# Shaping a nanobody against a Macrococcus helix-turn-helix protein

The target is a helix-turn-helix domain-containing protein from Macrococcus.

Target sequence, possibly a single domain of the protein: MVDVEELKRVMVNKGVTNERLSEELNIDPSTLYRRLKNKGSKFNIEEAQKIKEVLNLSDRAAIKIFFKK

Starting nanobody, numbered sequentially along the chain: QVQLQESGGGLVMTGGSLRLSCAVSGRTSSSWSMAWFRQAPGKEREFVSGMILSDGYTYSADSVKDRFTISRDKTKNTVYLQMNSLKPEDTAVYYCAASKSLFALRGLGGDSYAYWGQGTQVTVSS

This is the structural model for those sequences.
Amino acid sequence: MVDVEELKRVMVNKGVTNERLSEELNIDPSTLYRRLKNKGSKFNIEEAQKIKEVLNLSDRAAIKIFFKK
Amino acid sequence: QVQLQESGGGLVMTGGSLRLSCAVSGRTSSSWSMAWFRQAPGKEREFVSGMILSDGYTYSADSVKDRFTISRDKTKNTVYLQMNSLKPEDTAVYYCAASKSLFALRGLGGDSYAYWGQGTQVTVSS
């Protein structure tokens, strides 16, 4: 499972908008909105890796977000 | 280039134990994920257990989670699979696999792993 609330919090702290993230992921902003609303269940491996890169997440932070119990 | 070599397979009686080893050469990054897969004759390869090396996060398939434990020896650059309470249905070729992406463990599918060992046979008899 994905901790969408923590992901959103990090995006705000880093000044990364949904628009910028959707551009980096090469998906429409509406698609990103739906994925965030669906608890992030549709992010594939490539997208998760790109989010980690864009937000400069440590491995621990990425595990906390993307491997939520 | 990373290379993986499994060892420790063999014949064991039902209820017995084995420890598989996966020696890793060429690995330099802590962000890697490692996994054990197995393939029984006539069946598709299936995920068994995996680990994210930088954090030690582990995940095991439900069918083995109470019996198999993945671990790592950082000083020997080796990943282990401790298999306890073995059953005939555990009979398979066991493969060690690796990916540079920690996110490979999310998919649990073999297509997410770029590096594979040649496999070691485990046979569990009655």
């Amino acid at each position: 499972m994905v901790d969408v609330e923590e992901l959103k919090r990090v995006m705000v702290n880093k000044g990364v908008t949904n628009e910028r993230l959707s551009e980096e992921l090469n998906i429409d902003p509406s698609t990103l909105y739906r994925r965030l609303k669906n608890k992030g269940s549709k992010f594939n491996i490539e997208e998760a890796q790109k989010i980690k890169e864009v937000l400069n997440l440590s491995d621990r932070a990425a595990i906390k977000i993307f491997f939520k119990k | 280039q990373v290379q993986l070599q499994e060892s420790g397979g063999g014949l064991v009686m039902t209820g017995g134990s084995l420890r598989l080893s996966c020696a890793v050469s060429g690995r330099t990054s802590s962000s890697w994920s490692m996994a054990w897969f197995r393939q029984a004759p006539g069946k598709e390869r299936e995920f068994v257990s995996g680990m994210i090396l930088s954090d030690g996060y582990t995940y095991s398939a439900d069918s083995v989670k109470d019996r198999f434990t993945i671990s790592r020896d950082k000083t020997k650059n080796t990943v282990y699979l401790q298999m306890n309470s073995l059953k005939p249905e555990d009979t398979a070729v066991y493969y060690c696999a690796a990916s540079k992406s920690l996110f490979a463990l999310r998919g649990l599918g073999g297509d997410s792993y770029a590096y594979w060992g040649q496999g070691t046979q485990v046979t569990v008899s009655s």

All structures, and the effect of every sequence change, are computed predictions and have not been measured.

## The binding loops and target Asp59 and Phe67

The first mutant makes three swaps in the starting nanobody, our initial reference: Ser30Asn in CDR1, and Phe103Asp and Ser112Val in CDR3. It is predicted to destabilize the complex greatly. In the reference, binder Phe103 lies among target Ile45, Ala48, Gln49, Lys52, Phe66 and Phe67, while the two serines only graze the target. The mutant has no reliable binding pose. Burying a charged aspartate in this largely nonpolar pocket is a likely cause, though the three swaps cannot be separated.

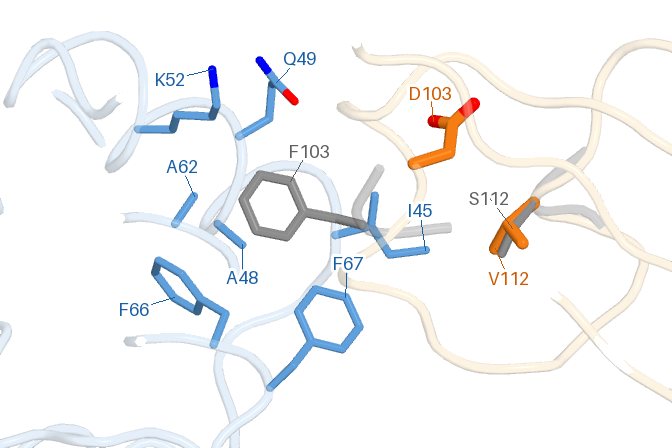
Phe103Asp and Ser112Val laid onto the reference pose, with old side chains in gray, new ones in orange, and target residues including Ile45, Lys52 and Phe66 in blue. Only one of the repeated predictions is pictured each time, with dashes for its possible hydrogen bonds; the text follows the consensus of the predictions, so the two can differ.

Combining Ser31Asn, Tyr57Phe and Leu105Pro, one swap in each loop, is expected to hurt badly. Binder Ser31 originally hydrogen bonds to target Asp59, and binder Tyr57 and Leu105 both rest against target Phe67. The mutant cannot be placed with confidence. Proline may distort CDR3, or asparagine may miss the hydrogen bond that serine makes.

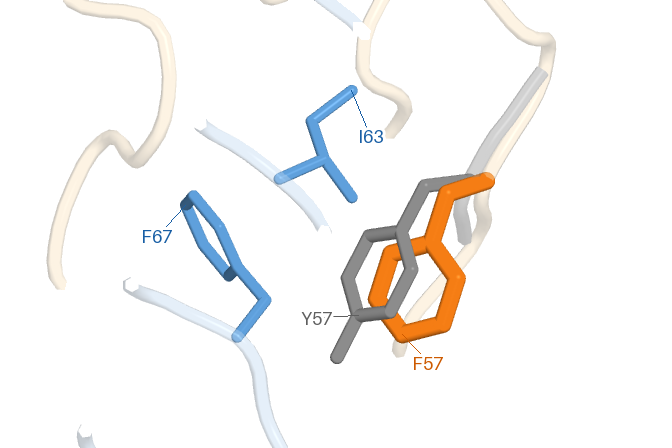
Tyr57Phe overlaid on the reference pose, beside target Ile63 and Phe67.

Ser54His in CDR2, with Leu102Ser and Phe103Tyr in CDR3, is predicted to destabilize the complex severely. Binder Ser54 normally hydrogen bonds to target Asp59, and binder Leu102 spans target Asp59 and Phe67. The swaps enlarge a small donor, remove nonpolar surface and bring a hydroxyl to the pocket. Any of these could explain why no dependable pose emerges.

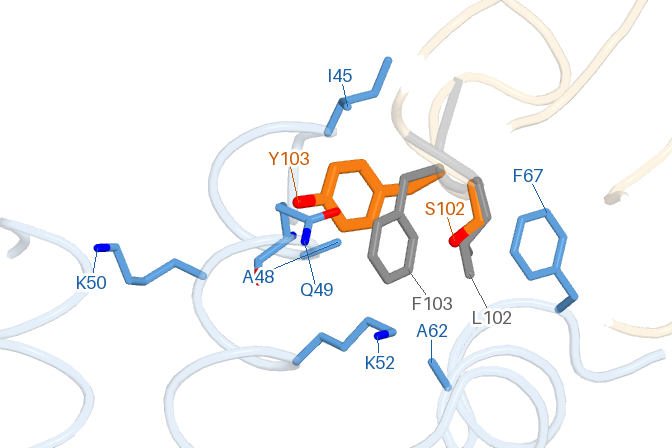
Phe103Tyr and Leu102Ser on the reference pose, with target Ile45, Gln49, Lys52 and Phe67.

The single CDR1 swap Ser31Tyr is expected to hurt a great deal. Serine offers its hydroxyl to target Asp59 from close to the binder's backbone. Tyrosine carries the same group at the far end of a rigid ring, and the mutant lacks a convincing bound arrangement. The site probably needs a hydroxyl at just the reach that serine provides.

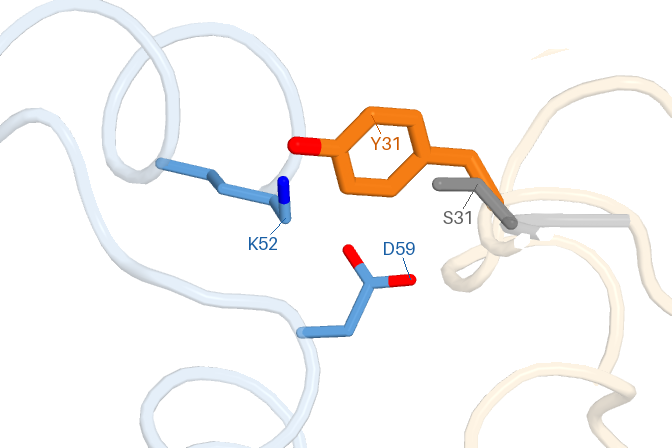
Ser31Tyr superimposed on the reference pose, near target Lys52 and Asp59.

Ala104Trp, alone in CDR3, is predicted to destabilize the complex sharply. The alanine only brushes target Ile45, yet with tryptophan there the nanobody has no well-defined position on the target. A light contact need not mean spare room. Binder position 104 adjoins Phe103, and a change in its size or shape may keep that ring from seating.

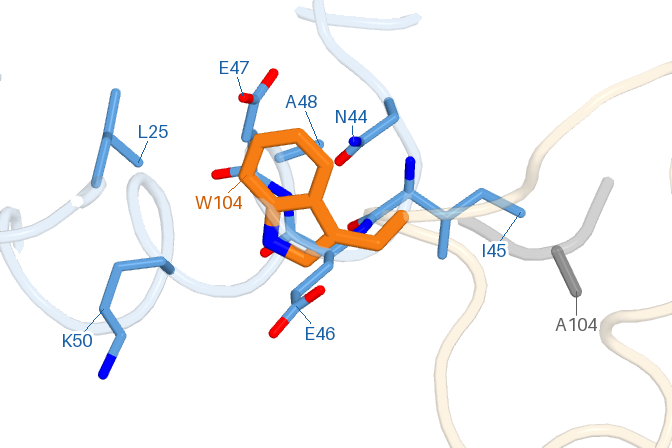
Ala104Trp on the reference pose, with target Asn44, Ile45, Glu46 and Ala48.

The next mutant carries Ser30Arg, Leu102Tyr and Leu105Trp, and is expected to hurt considerably. In the reference, both CDR3 leucines lean on target Phe67, and binder Ser30 skims target Asp59. All three replacements are larger, so crowding is plausible, but the mutant's pose is too uncertain to locate a clash.

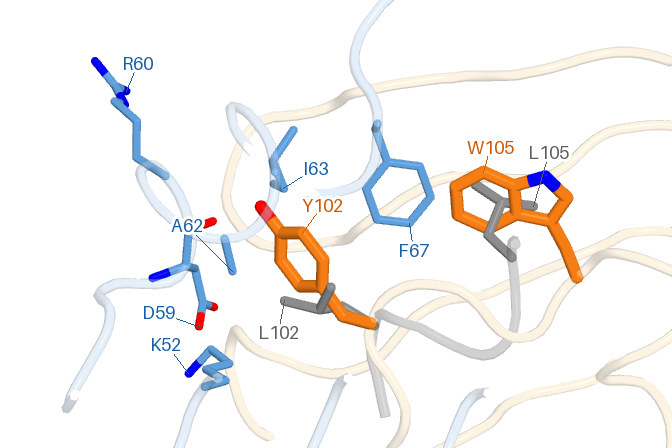
Leu102Tyr and Leu105Trp laid onto the reference pose, near target Asp59, Ile63 and Phe67.

## CDR3 and the pocket around target Ala48

Arg106Met, a single swap in CDR3, is predicted to stabilize the complex. The arginine hydrogen bonds to the backbone of target Phe43 and Phe66 and lies against target Phe67. Methionine gives up those bonds, keeps the Phe67 contact and reaches target Ala48. Elsewhere, binder Ser54 loses its hydrogen bond to target Asp59, and binder Phe103 loses contact with target Ile45. A flexible, unbranched, neutral side chain may suit this nonpolar patch enough to outweigh the losses, since partly burying a charge is costly. This mutant becomes the reference.

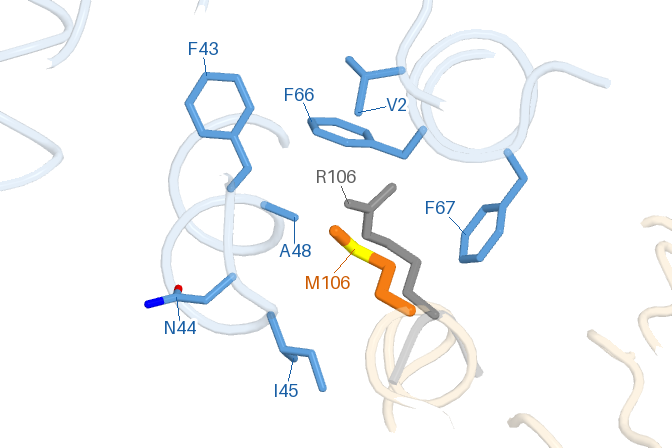
Arg106Met among target Phe43, Ala48, Phe66 and Phe67.

On this background, Thr58Leu, Leu102Val and Phe103Val together are expected to hurt severely. Binder Thr58 has no consistent target partner, but binder Leu102 meets target Asp59, and binder Phe103 fills the pocket, now touching target Ala62 as well. No trustworthy pose results. The short, branched valines may be unable to reach the surfaces their predecessors cover.

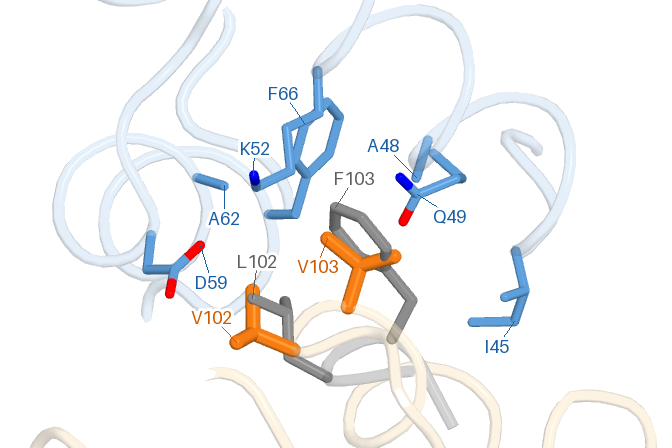
Phe103Val and Leu102Val with target Ala48, Lys52, Asp59 and Phe66.

A mutant with Ser31His, Asp55Lys and Ala104Pro is predicted to destabilize the complex markedly. It replaces the serine bonded to target Asp59, the CDR2 aspartate resting on target Ile63 and the alanine beside target Ile45. Its binding mode is unresolved, and each swap is suspect: histidine is bulkier than serine, lysine brings positive charge near target Arg60, and proline constrains the backbone next to binder Phe103.

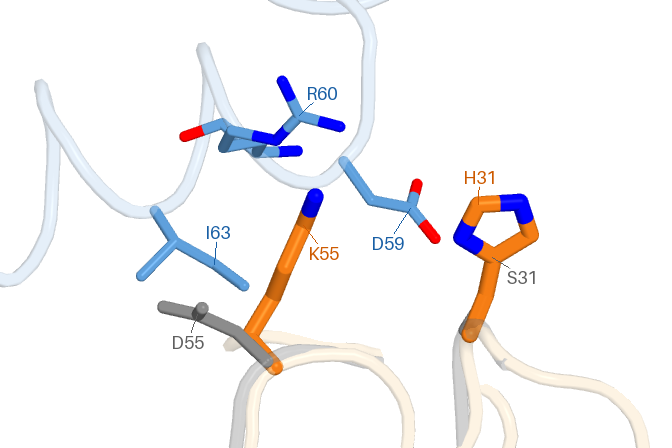
Asp55Lys and Ser31His overlaid on the reference pose, with target Asp59, Arg60 and Ile63.

By itself, Phe103Ile is expected to hurt greatly. The reference ring touches target Ala48, Gln49, Lys52, Ala62, Phe66 and Phe67, whereas the isoleucine mutant finds no reliable pose. Because both side chains are hydrophobic, this isolated swap suggests that the pocket also depends on the size and flat shape of the phenyl ring.

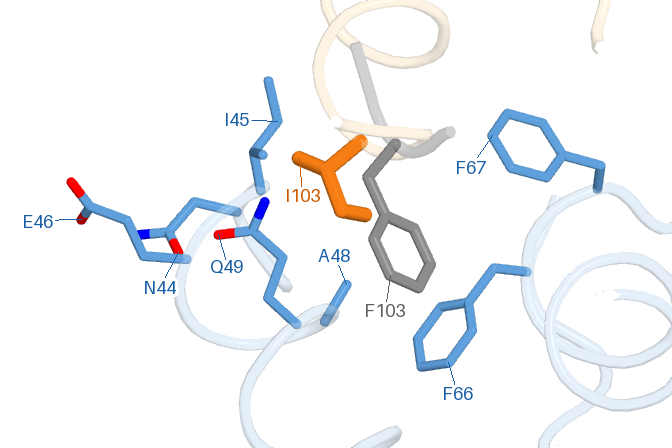
Phe103Ile on the reference pose, among target Ile45, Ala48, Gln49, Phe66 and Phe67.

## CDR2 and the helix bearing target Ile63

Three CDR2 swaps, Asp55Asn, Tyr57Ala and Thr58Val, are together predicted to destabilize the complex. Binder Asn55 retains only a glancing contact with target Ile63. Alanine loses the tyrosine's packing against target Phe67 and Lys69, and binder position 58 stays out of contact. Binder Tyr59 now meets target Phe67, but apparently does not make up for the lost packing. The reference is unchanged.

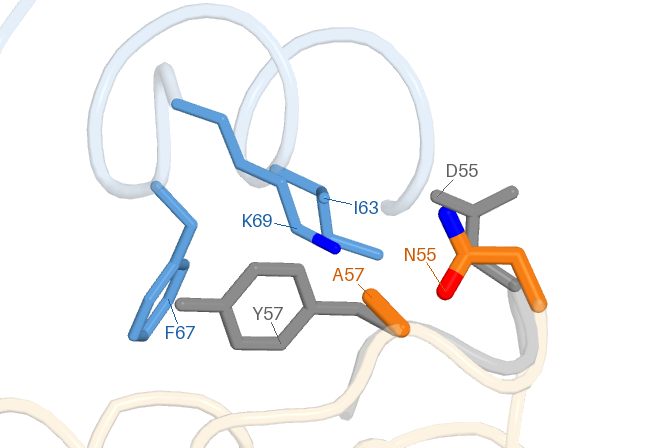
Asp55Asn and Tyr57Ala beside target Ile63, Phe67 and Lys69.

Ser33Ala, Asp55Glu and Gly110Ala, spread across the three loops, are expected to help. Longer than aspartate by one methylene, binder Glu55 keeps the contact with target Ile63, extends to target Asp59 and Arg60, and forms a salt bridge with that arginine. Binder Ser54 regains its hydrogen bond to target Asp59, and binder Phe103 again meets target Ile45. Binder positions 33 and 110 make no lasting contact before or after, so the salt bridge is the most evident explanation, although it is not tested alone. All three swaps enter the reference.

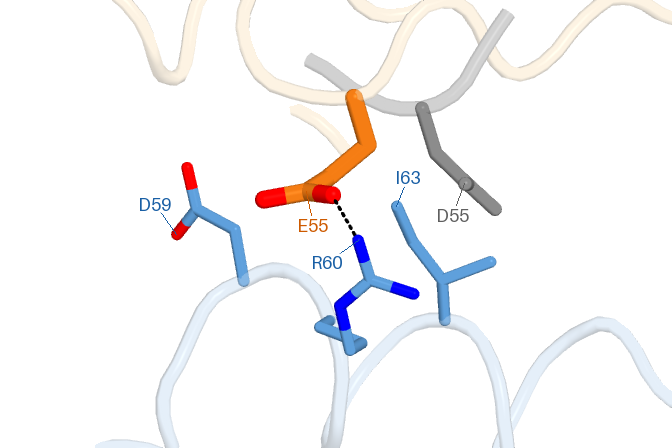
Asp55Glu with target Asp59, Arg60 and Ile63.

## CDR3 and the pocket rim at target Ile45

Together, Glu55Asp, Phe103Leu and Met106Leu are predicted to destabilize the complex substantially. They shorten the side chain that reaches target Arg60, take the aromatic ring out of the pocket, and put a branch where methionine lies against target Ala48 and Phe67. The mutant cannot be positioned reliably. Every swap preserves charge or hydrophobicity, which points to reach and shape as the problem.

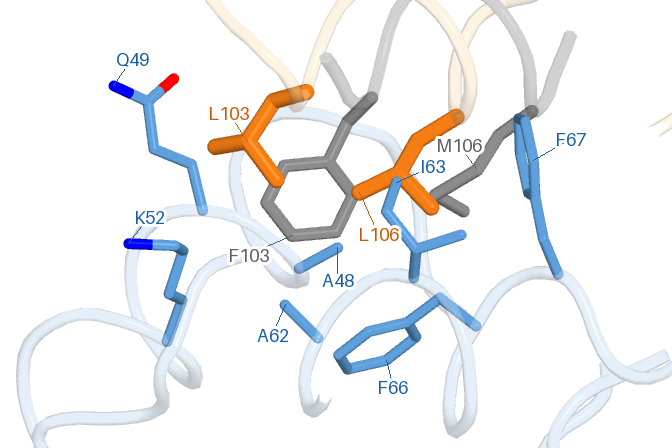
Phe103Leu and Met106Leu near target Ala48, Lys52, Phe66 and Phe67.

Within CDR3, the combination of Ser101Thr, Gly107Tyr and Ser112Asn is predicted to stabilize the complex. Binder Thr101 preserves the serine's hydrogen bond to target Gln49. Where glycine makes no regular contact, binder Tyr107 hydrogen bonds to the backbone of target Phe43 and covers target Asn44 and Ile45. Binder Asn112 also settles against target Ile45, which serine only grazes. The gain plausibly comes from widening the interface along this rim, and the three swaps are carried forward together.

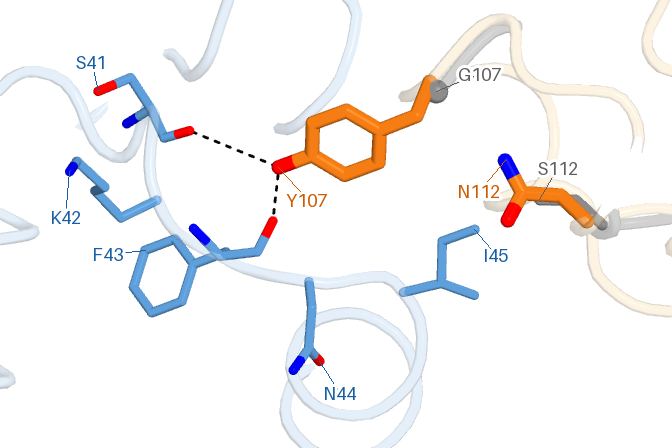
Gly107Tyr and Ser112Asn beside target Phe43, Asn44 and Ile45.

## The loop periphery and the central contacts

Thr28Ile in CDR1, with Leu108Pro and Tyr113Phe in CDR3, is expected to help. None of these binder positions touches the target consistently in either design, so the contacts do not explain the result. Proline might favor the bound shape of CDR3, but that is conjecture. This mutant is the new reference.

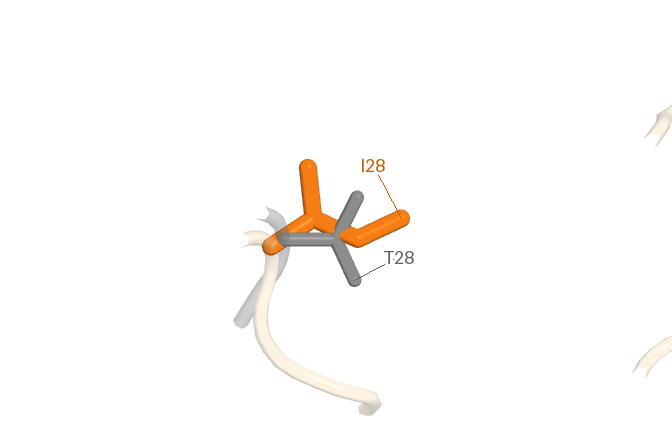
Thr28Ile, with no target residue close enough to be drawn.

Introducing Ser54Phe, Phe103Met and Leu105Phe is predicted to destabilize the complex strongly. Binder Phe54 lies across target Asp59, Arg60 and Ile63 but cannot make serine's hydrogen bond. Its neighbor Glu55 stops packing against target Arg60 and Ile63, as though displaced. Binder Met103 stays in the pocket but misses target Ile45 and Ala62, while binder Phe105 simply keeps leucine's contact with target Phe67. The added aromatic surface seems a poor trade for the contacts lost.

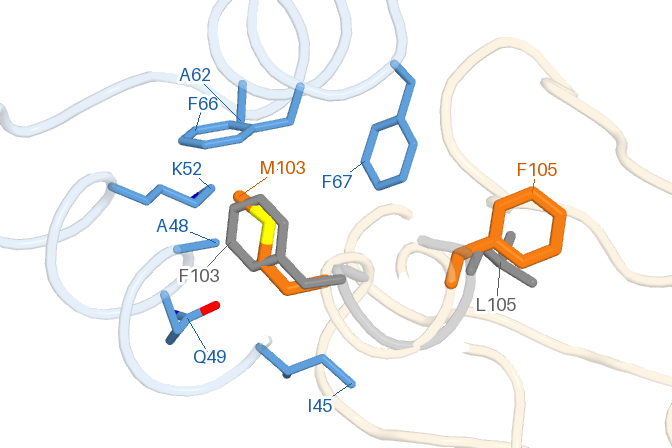
Phe103Met and Leu105Phe with target Ile45, Ala48, Ala62, Phe66 and Phe67.

The mutant bearing Glu55Arg, Phe103Val and Tyr107Trp is expected to hurt badly. It turns the salt-bridge partner of target Arg60 into a like charge, shrinks the residue in the pocket, and replaces the tyrosine bonded to the backbone of target Phe43. No credible pose remains. Repulsion and an underfilled pocket are both reasonable explanations, and the effect of tryptophan cannot be judged separately.

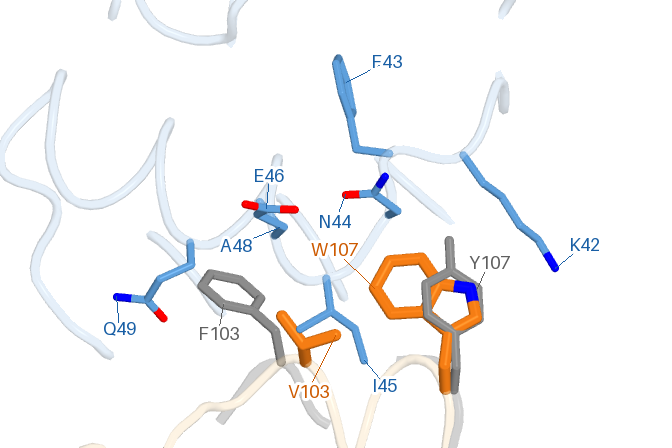
Tyr107Trp and Phe103Val superimposed on the reference pose, near target Phe43, Asn44, Ile45 and Ala48.

Tyr57Phe, Phe103Trp and Asn112Tyr are jointly predicted to destabilize the complex by a wide margin. Binder Phe57 still meets target Ile63 and Phe67, and binder Tyr112 still meets target Ile45, which binder Met106 now touches too. Binder Trp103 keeps the pocket contacts and adds target Phe67. However, binder Thr101 loses its hydrogen bond to target Gln49, and binder Ser54 and Leu105 no longer pack against target Asp59 and Phe67, respectively. The larger rings may be holding their neighbors away from the target.

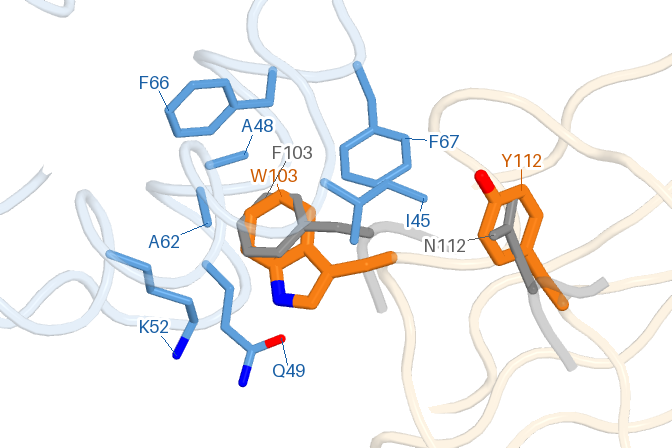
Phe103Trp and Asn112Tyr among target Ile45, Gln49, Lys52, Phe66 and Phe67.

Ser31Ala, Ser54Gly and Tyr57Lys, in CDR1 and CDR2, are expected to hurt severely. Both serine hydroxyls that bond to target Asp59 disappear, and a charged chain replaces the ring lying on target Ile63 and Phe67. The mutant has no dependable bound structure, which could reflect the loss of polar anchoring, of nonpolar packing, or of both.

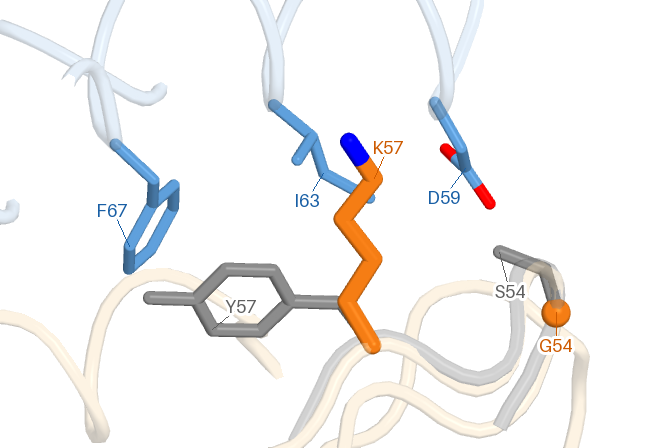
Tyr57Lys and Ser54Gly laid onto the reference pose, with target Asp59, Ile63 and Phe67.

## The interface as a whole

The best design carries Thr28Ile, Ser33Ala, Asp55Glu, Ser101Thr, Arg106Met, Gly107Tyr, Leu108Pro, Gly110Ala, Ser112Asn and Tyr113Phe. Together these swaps are predicted to stabilize the complex greatly relative to the starting nanobody, and the interface is modelled with confidence.

Final sequence: QVQLQESGGGLVMTGGSLRLSCAVSGRISSSWAMAWFRQAPGKEREFVSGMILSEGYTYSADSVKDRFTISRDKTKNTVYLQMNSLKPEDTAVYYCAASKTLFALMYPGADNFAYWGQGTQVTVSS

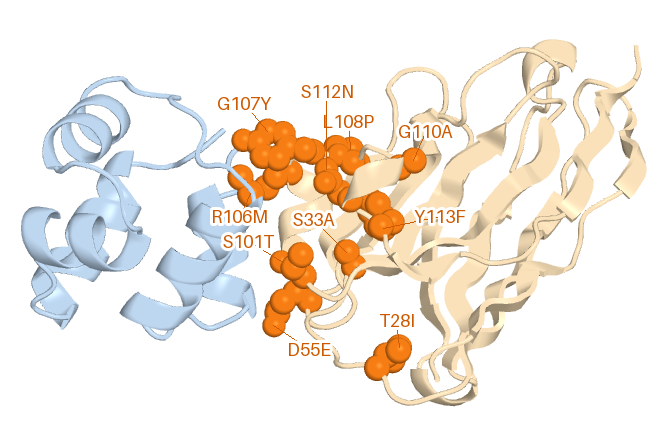
The whole final complex, with the target in pale blue, the binder in pale orange and the side chains that differ from the start as orange spheres.

The predictions favor a binder built around Phe103, seated among target Ile45, Ala48, Gln49, Lys52, Ala62 and Phe66. Every mutant that replaces it fares much worse, whether the substitute is charged, aliphatic or a larger aromatic, although only isoleucine is tested alone. Around this pocket they favor largely nonpolar cover: binder Ile52 and Tyr57 over target Ile63 and Phe67, binder Leu102 and Leu105 against target Phe67, and methionine in preference to arginine at binder position 106.

The favored polar contacts appear to depend on reach. Small hydroxyl-bearing residues at binder positions 31 and 54 bond to target Asp59, and another at 101 bonds to target Gln49, while glutamate at 55 is long enough to pair with target Arg60. At the rim, binder Tyr107 bonds to the backbone of target Phe43 and joins binder Asn112 in covering target Ile45. Apart from Ser31, these preferences rest on grouped swaps.

The predictions argue against bulky residues at binder positions 31 and 104 and, less directly, against positive charge at 55 or loss of the ring at 57. They favor keeping the closely fitted center intact and adding contacts at its edges.